# Side-chain changes in a nanobody directed at an Aeropyrum acetyltransferase

The target is an acetyltransferase from Aeropyrum: MYERGVHVRPPRPGDKEVLAELIYRFYMLNEEFDPLWTLKDDAKEAAAAEAEKIVAGGGGEIVLVAQVAEEVVGYIRGYIREMPLLANGRMAVVKEIYVKPQARRLGLGSLLLERFSEEARRLGARAVAGEFPAQNAIAHRFYERLGFRSFMYTMIKEV

The starting nanobody, numbered sequentially like the target, is: DVQLVESGGGVVQPGGSLRLSCVASGYTSSINSIGWYRQAPGKEREKVAHILKDGSTGYADSAKGRFTISRDESKNTVYLQMNSLRPEDTAAYYCRAKSLELAKYYWGQGTLVTVSS

Structure prediction before any mutation:
């Protein structure tokens, strides 16, 4: 049950449907962490629209999928943040990461992050950050176990 | 699949209390969370409270301090204790189960709560 037979790769047009499902599952998972994460009624349609943008290659994001045999079972999505006054002024940020429950014991979350980090380095980033809802203790532990430390806080106030 | 049946709605005076029940049946081991939602006539449905599999809870601002969500696992039942009820709490109340494994939401039929003199 190890990484053998696992393939991490860029998305392609044929992944549109499964990627839409994985995105929807990511947001379903995170929904309870704050009222601002509540899904709208047409969130499935929104996830399909996001998947279409991703497979079309738009937006300057870094996106990878994890494939086991012929099945795509996870993805990672992020972007490069420019910080032009800092000595290492490019940082890659993981926006979304999700692996189907049945495939989680395969270490695919860490593999996706490793490959995202490799792509980030090719794009000139010297650090990789993960964003997740503050109340998501599982995500917090995932990053901590992989050697991440706190960098910035985002504080929110509804207006 | 999962089936949800709500009960406990009724008519109460302002300041009164009600306890709603949501009984789950079917593939209940797949449920990650159960929540209470409400919809007043002409308004969008809104979350009131939720309880996760690990027992942690969350509340909408309108419910904090007045409503309590709890669970009796032996009866596969989730309760919403509603105290200090106000006329603006008048709505149809719905139970929703979330299954991450199945990537589905399940809804009950709803139970009506009316707060008036």

All structures and binding changes described here are computational predictions, not experimental observations.

Round 1. The change is Y105V, and predicted affinity for the target is maintained. The CDR3 tyrosine rests against target M28 and hydrogen-bonds to target E31, whereas valine only grazes target Y24 and M28. Binder R96 also loses its salt bridge to target E32, although new packing of binder A103 against target Y24 may compensate. The starting sequence remains the working design.

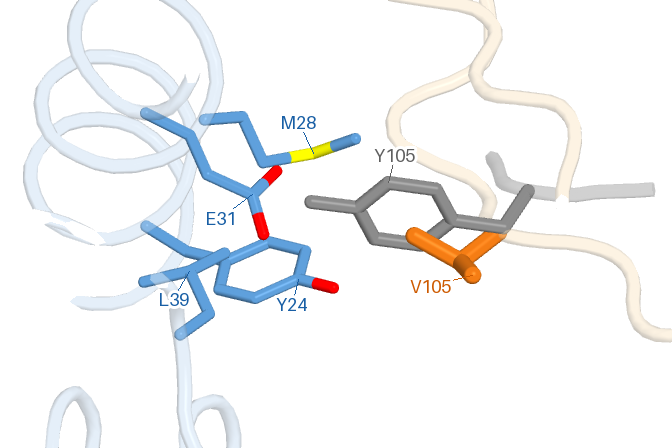
Y105V near target Y24, M28, E31 and L39, with the old side chain gray, the new one orange and target residues blue. Only one of the repeated predictions is pictured each time, with dashes for its possible hydrogen bonds; the description keeps to bonds found in a majority of the models.

Round 2. In comparison to the working design, the binder carrying L102I/Y105V shows essentially no change in predicted affinity. Either side chain at CDR3 position 102 merely brushes target R25, and the valine again gives up the tyrosine's contacts, which therefore seem dispensable. Neither change is kept.

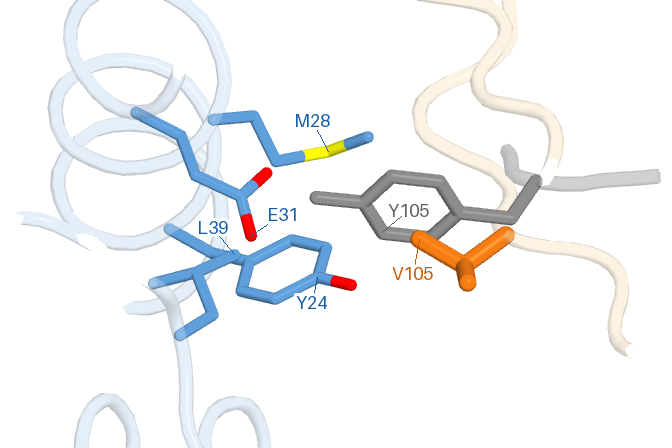
Y105V with target Y24, M28, E31 and L39.

Round 3. Put simply, L102E is predicted to make this binder stick less tightly. The leucine has only marginal contact with target R25, and the glutamate variant cannot be placed reliably, so the contacts do not explain the loss. Leucine stays.

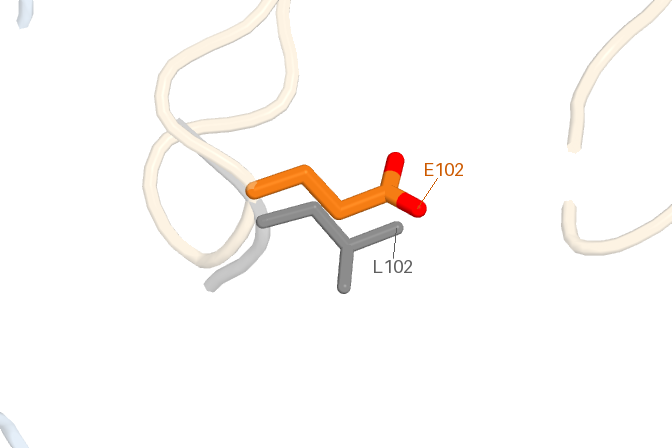
L102E, with no target residue near enough to draw.

Round 4. Binding with A103V/Y105L is predicted to improve. In CDR3, valine extends the alanine's contact with target R25 to the neighbouring Y24, while leucine still lies against target M28 but cannot hydrogen-bond to target E31. The backbones of binder L100 and E101 also lose hydrogen bonds to target R25. Broader nonpolar coverage of this helix plausibly outweighs those losses, and both changes enter the working design.

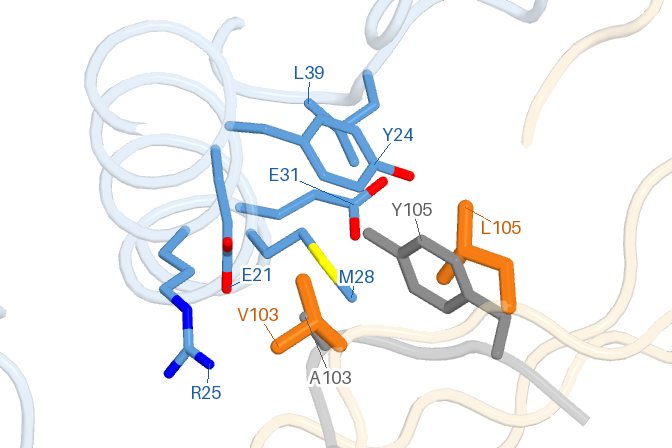
A103V/Y105L with target E21, Y24, R25, M28, E31 and L39.

Round 5. For the R96G/L105I variant, modelled binding deteriorates sharply, and no dependable pose emerges. Glycine removes the CDR3 arginine that pairs with target E31 and E32, while isoleucine reshapes the side chain lying on target M28. The lost charge is a likely cause, but the two effects cannot be separated. Both changes are discarded.

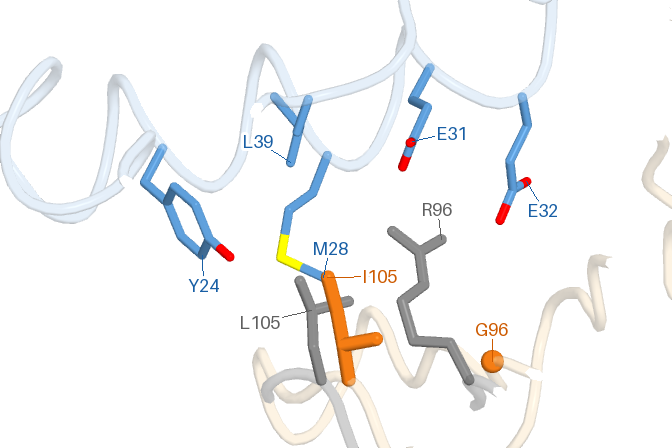
R96G/L105I with target Y24, M28, E31, E32 and L39.

Round 6. The binder carrying S56A/L100E is predicted to outperform the working design. At CDR3 position 100, leucine's packing against target M28 and L29 gives way to a glutamate that forms a salt bridge with target R104, hydrogen-bonds to target Y98, and lies against that ring and target P101. Its backbone also bonds to target R25. In CDR2, A56 skims target A137 and R141, where serine had no stable contact.

The pose shifts as well: binder H50 and L52 move from target E32 onto F33, binder K47 bonds to the backbone of target E32, and binder D61 no longer sits near the like-charged target E158. Both changes are carried forward.

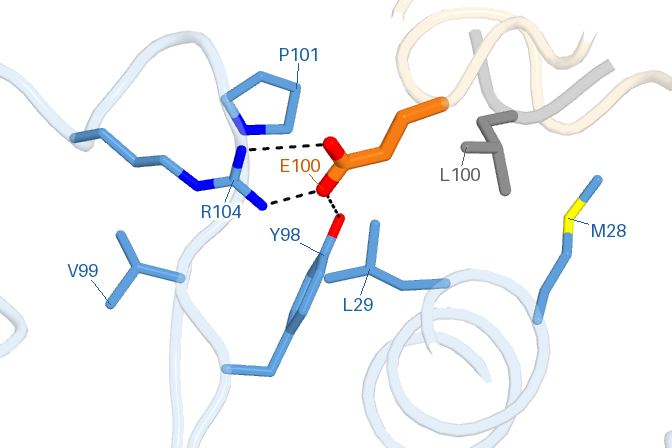
L100E with target M28, L29, Y98, V99, P101 and R104.

Round 7. The changes are H50M/K98H, and predicted affinity is greatly worsened. In the working design, CDR2 H50 contacts target F33 and Q135, while CDR3 K98 bonds to the backbone of target M28 and L29 and pairs with target E31 and E32. A shorter, mostly neutral histidine probably cannot replace that lysine, though the variant yields no reliable pose and H50M may contribute. The pair is dropped.

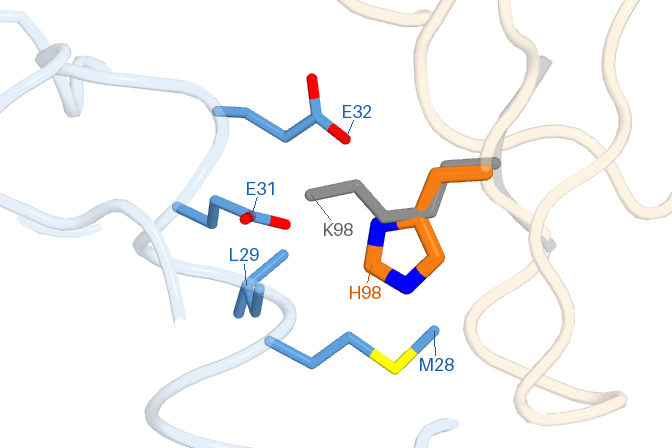
K98H with target M28, L29, E31 and E32.

Round 8. In comparison to the working design, the binder carrying V103G/L105Y shows a large loss of predicted affinity. Tyrosine recovers its hydrogen bond to target E31, but glycine scarcely reaches target Y24, R25 and M28, all of which valine covers. CDR2 also loses packing against target F33 and I138. The restored bond apparently cannot offset so much lost surface, and neither change is retained.

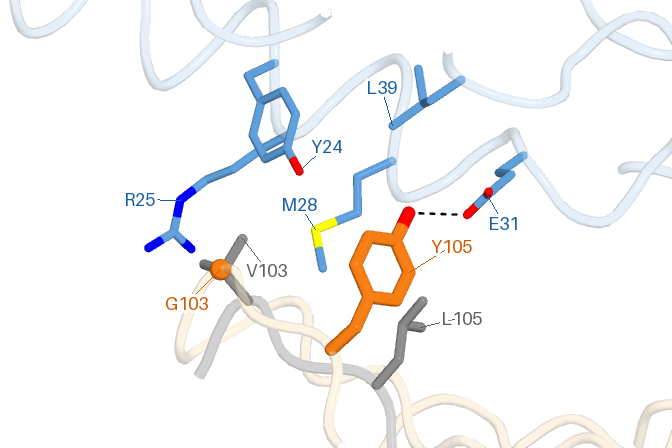
V103G/L105Y with target Y24, R25, M28, E31 and L39.

Round 9. Put simply, E100D is expected to leave this binder sticking about as before. Aspartate preserves the salt bridge to target R104 and the hydrogen bond to target Y98 and adds contact with target L29, while binder V103 loses its packing against target M28. The carboxylate seems to matter more than its reach. The working design keeps glutamate.

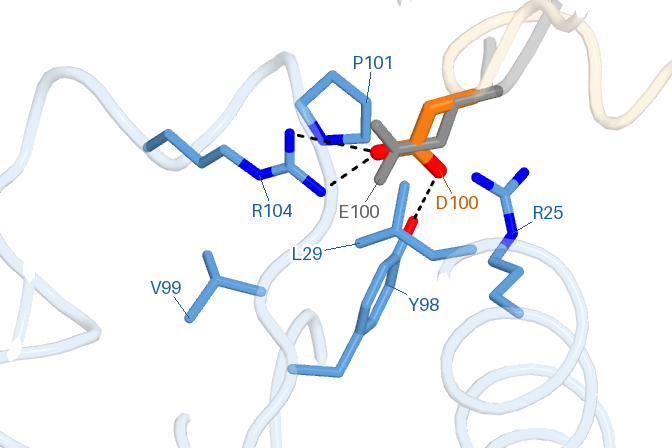
E100D with target R25, L29, Y98, V99, P101 and R104.

Round 10. Binding with H50Y/L52K worsens markedly in the prediction. The original CDR2 pair shares target F33, with H50 also meeting target Q135 and L52 meeting target I138. A larger ring and a new charge may both fit poorly on this largely nonpolar patch, but without a trustworthy pose that remains conjecture. Neither is adopted.

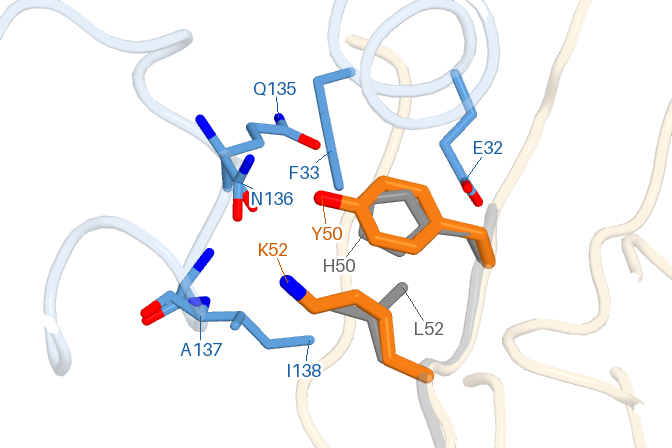
H50Y/L52K laid onto the earlier design's pose, with target E32, F33, Q135, N136, A137 and I138.

Round 11. For the S33K/D54Q variant, computed binding deteriorates severely, and its placement is uncertain. In the working design, CDR1 S33 hydrogen-bonds to target E32, and CDR2 D54 pairs with target R141. Lysine complements the nearby acids in charge but may be too long for the serine's space, while glutamine cannot form the salt bridge. Both are set aside.

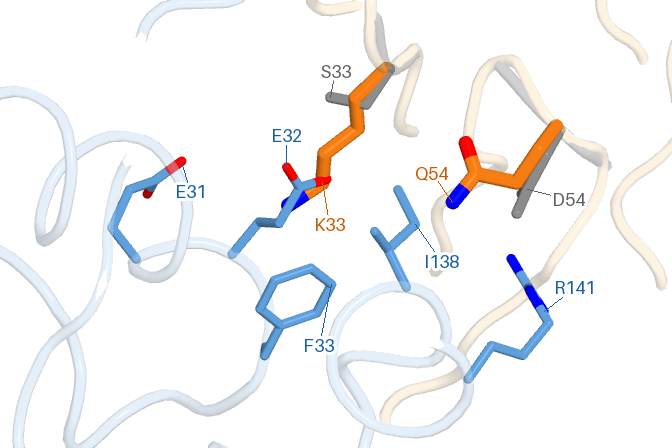
S33K/D54Q laid onto the earlier design's pose, with target E31, E32, F33, I138 and R141.

Round 12. The binder carrying L52P/D54Q is predicted to underperform the working design. Proline makes no lasting contact where leucine covers target F33 and I138, and glutamine trades the salt bridge with target R141 for a glancing touch on I138. Binder H50 gains packing against target E32, apparently too little to compensate. The working design stands.

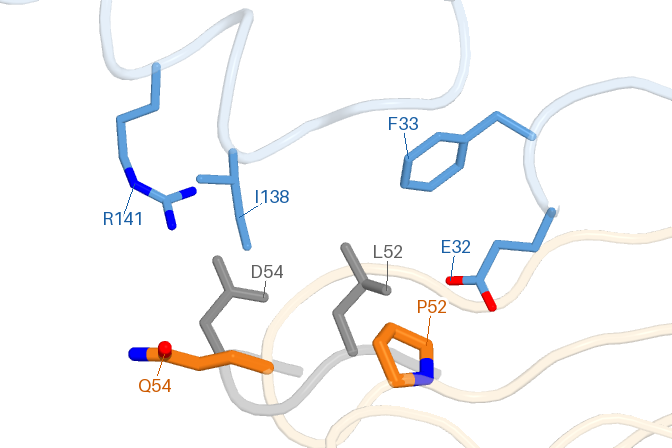
L52P/D54Q with target E32, F33, I138 and R141.

Round 13. The changes are D54Q/K98T, and predicted affinity falls steeply. Glutamine settles against target I138 but forfeits the pairing with target R141. Threonine only skirts target M28, L29 and E32, making none of the lysine's hydrogen bonds or salt bridges. Losing charge pairs in two loops probably explains the drop, and neither change is kept.

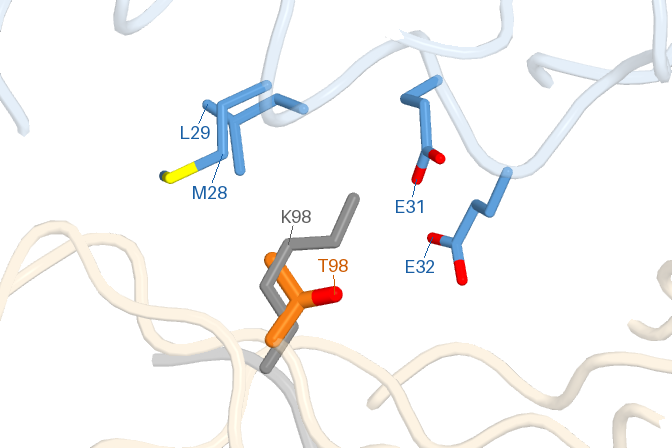
K98T with target M28, L29, E31 and E32.

Round 14. In comparison to the working design, the binder carrying N32W/V103G shows a large loss of computed affinity. In CDR1, tryptophan spreads over target L29, E32, F33 and I138, where asparagine only approaches L29, and other contacts with target E32 are gained. However, glycine surrenders the valine's packing, and binder H50, L52 and Y59 lose interactions with target F33, I138 and Q135, respectively. The new contacts seem a poor exchange for the old, and the pair is rejected.

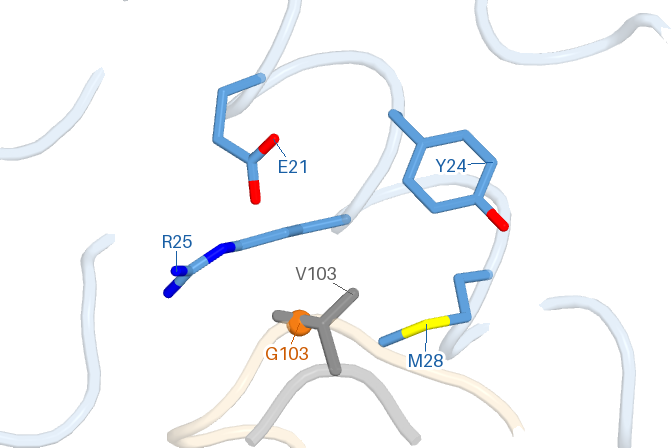
V103G with target E21, Y24, R25 and M28.

Round 15. Put simply, E101I/V103G is predicted to make this binder stick far less tightly, with no credible pose. CDR3 E101 has only light contact with target R25, P101 and Q102, so suspicion falls on the missing valine. Every variant with V103G fares badly, although each carries a second change. Both original residues stay.

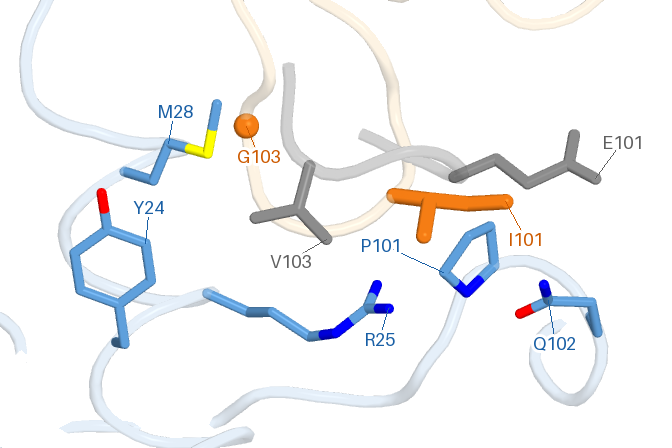
E101I/V103G laid onto the earlier design's pose, with target Y24, R25, M28, P101 and Q102.

Round 16. Binding with V103A is predicted to worsen. Alanine only brushes target R25 and M28, whereas valine's branched side chain fits against both and against target Y24. This single change isolates the valine's contribution and suggests that it helps in round 4. V103 is retained.

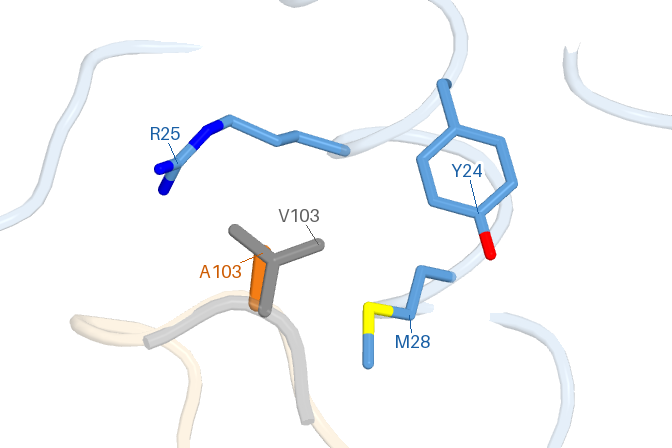
V103A with target Y24, R25 and M28.

Round 17. For the A56S variant, modelled binding improves. Both residues make only faint contact with target A137 and R141, so the contacts offer no explanation. Serine is carried forward, and because this reverses half of round 6, that earlier gain is best attributed to L100E.

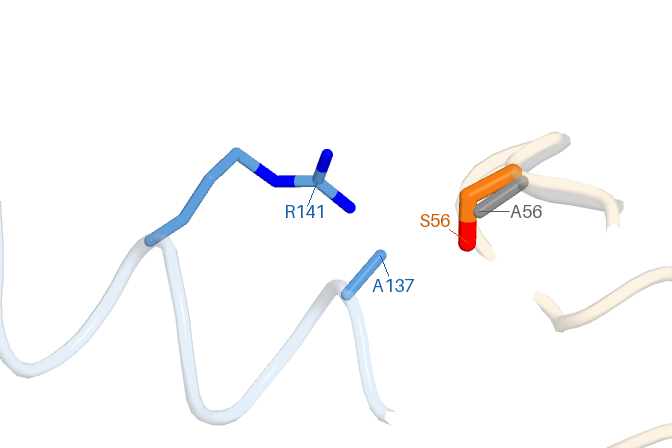
A56S with target A137 and R141.

The best design overall carries L100E/A103V/Y105L and is predicted to bind far better than the start, with moderate confidence in its modelled interface: DVQLVESGGGVVQPGGSLRLSCVASGYTSSINSIGWYRQAPGKEREKVAHILKDGSTGYADSAKGRFTISRDESKNTVYLQMNSLRPEDTAAYYCRAKSEELVKLYWGQGTLVTVSS

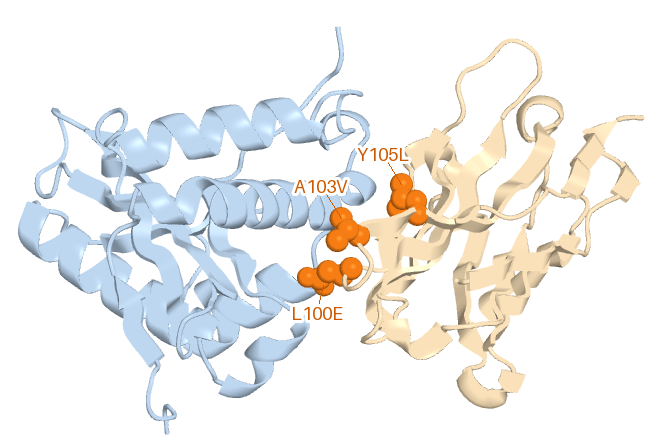
The final complex, with the target pale blue, the binder pale orange and side chains that differ from the start as orange spheres.

For this target, the predictions favor a CDR3 that combines matched charges with compact nonpolar packing. Binder position 100 suits an acid, either glutamate or aspartate, facing target R104 and Y98, while binder R96 and K98 supply positive charge to the target's E31 and E32 patch. Valine at binder position 103 covers target Y24, R25 and M28, with leucine at the apparently more tolerant position 105 beside it. Elsewhere in the binder, the favored arrangement keeps H50 and L52 against target F33, D54 paired with target R141, a small hydrogen-bonding S33 at target E32, and serine at 56.

The predictions disfavor shrinking binder V103 or placing glutamate at 102. On the less direct evidence of paired changes, they also disfavor removing the binder's charges at 54, 96 or 98, replacing H50 or L52, and adding bulk at 32 or 33.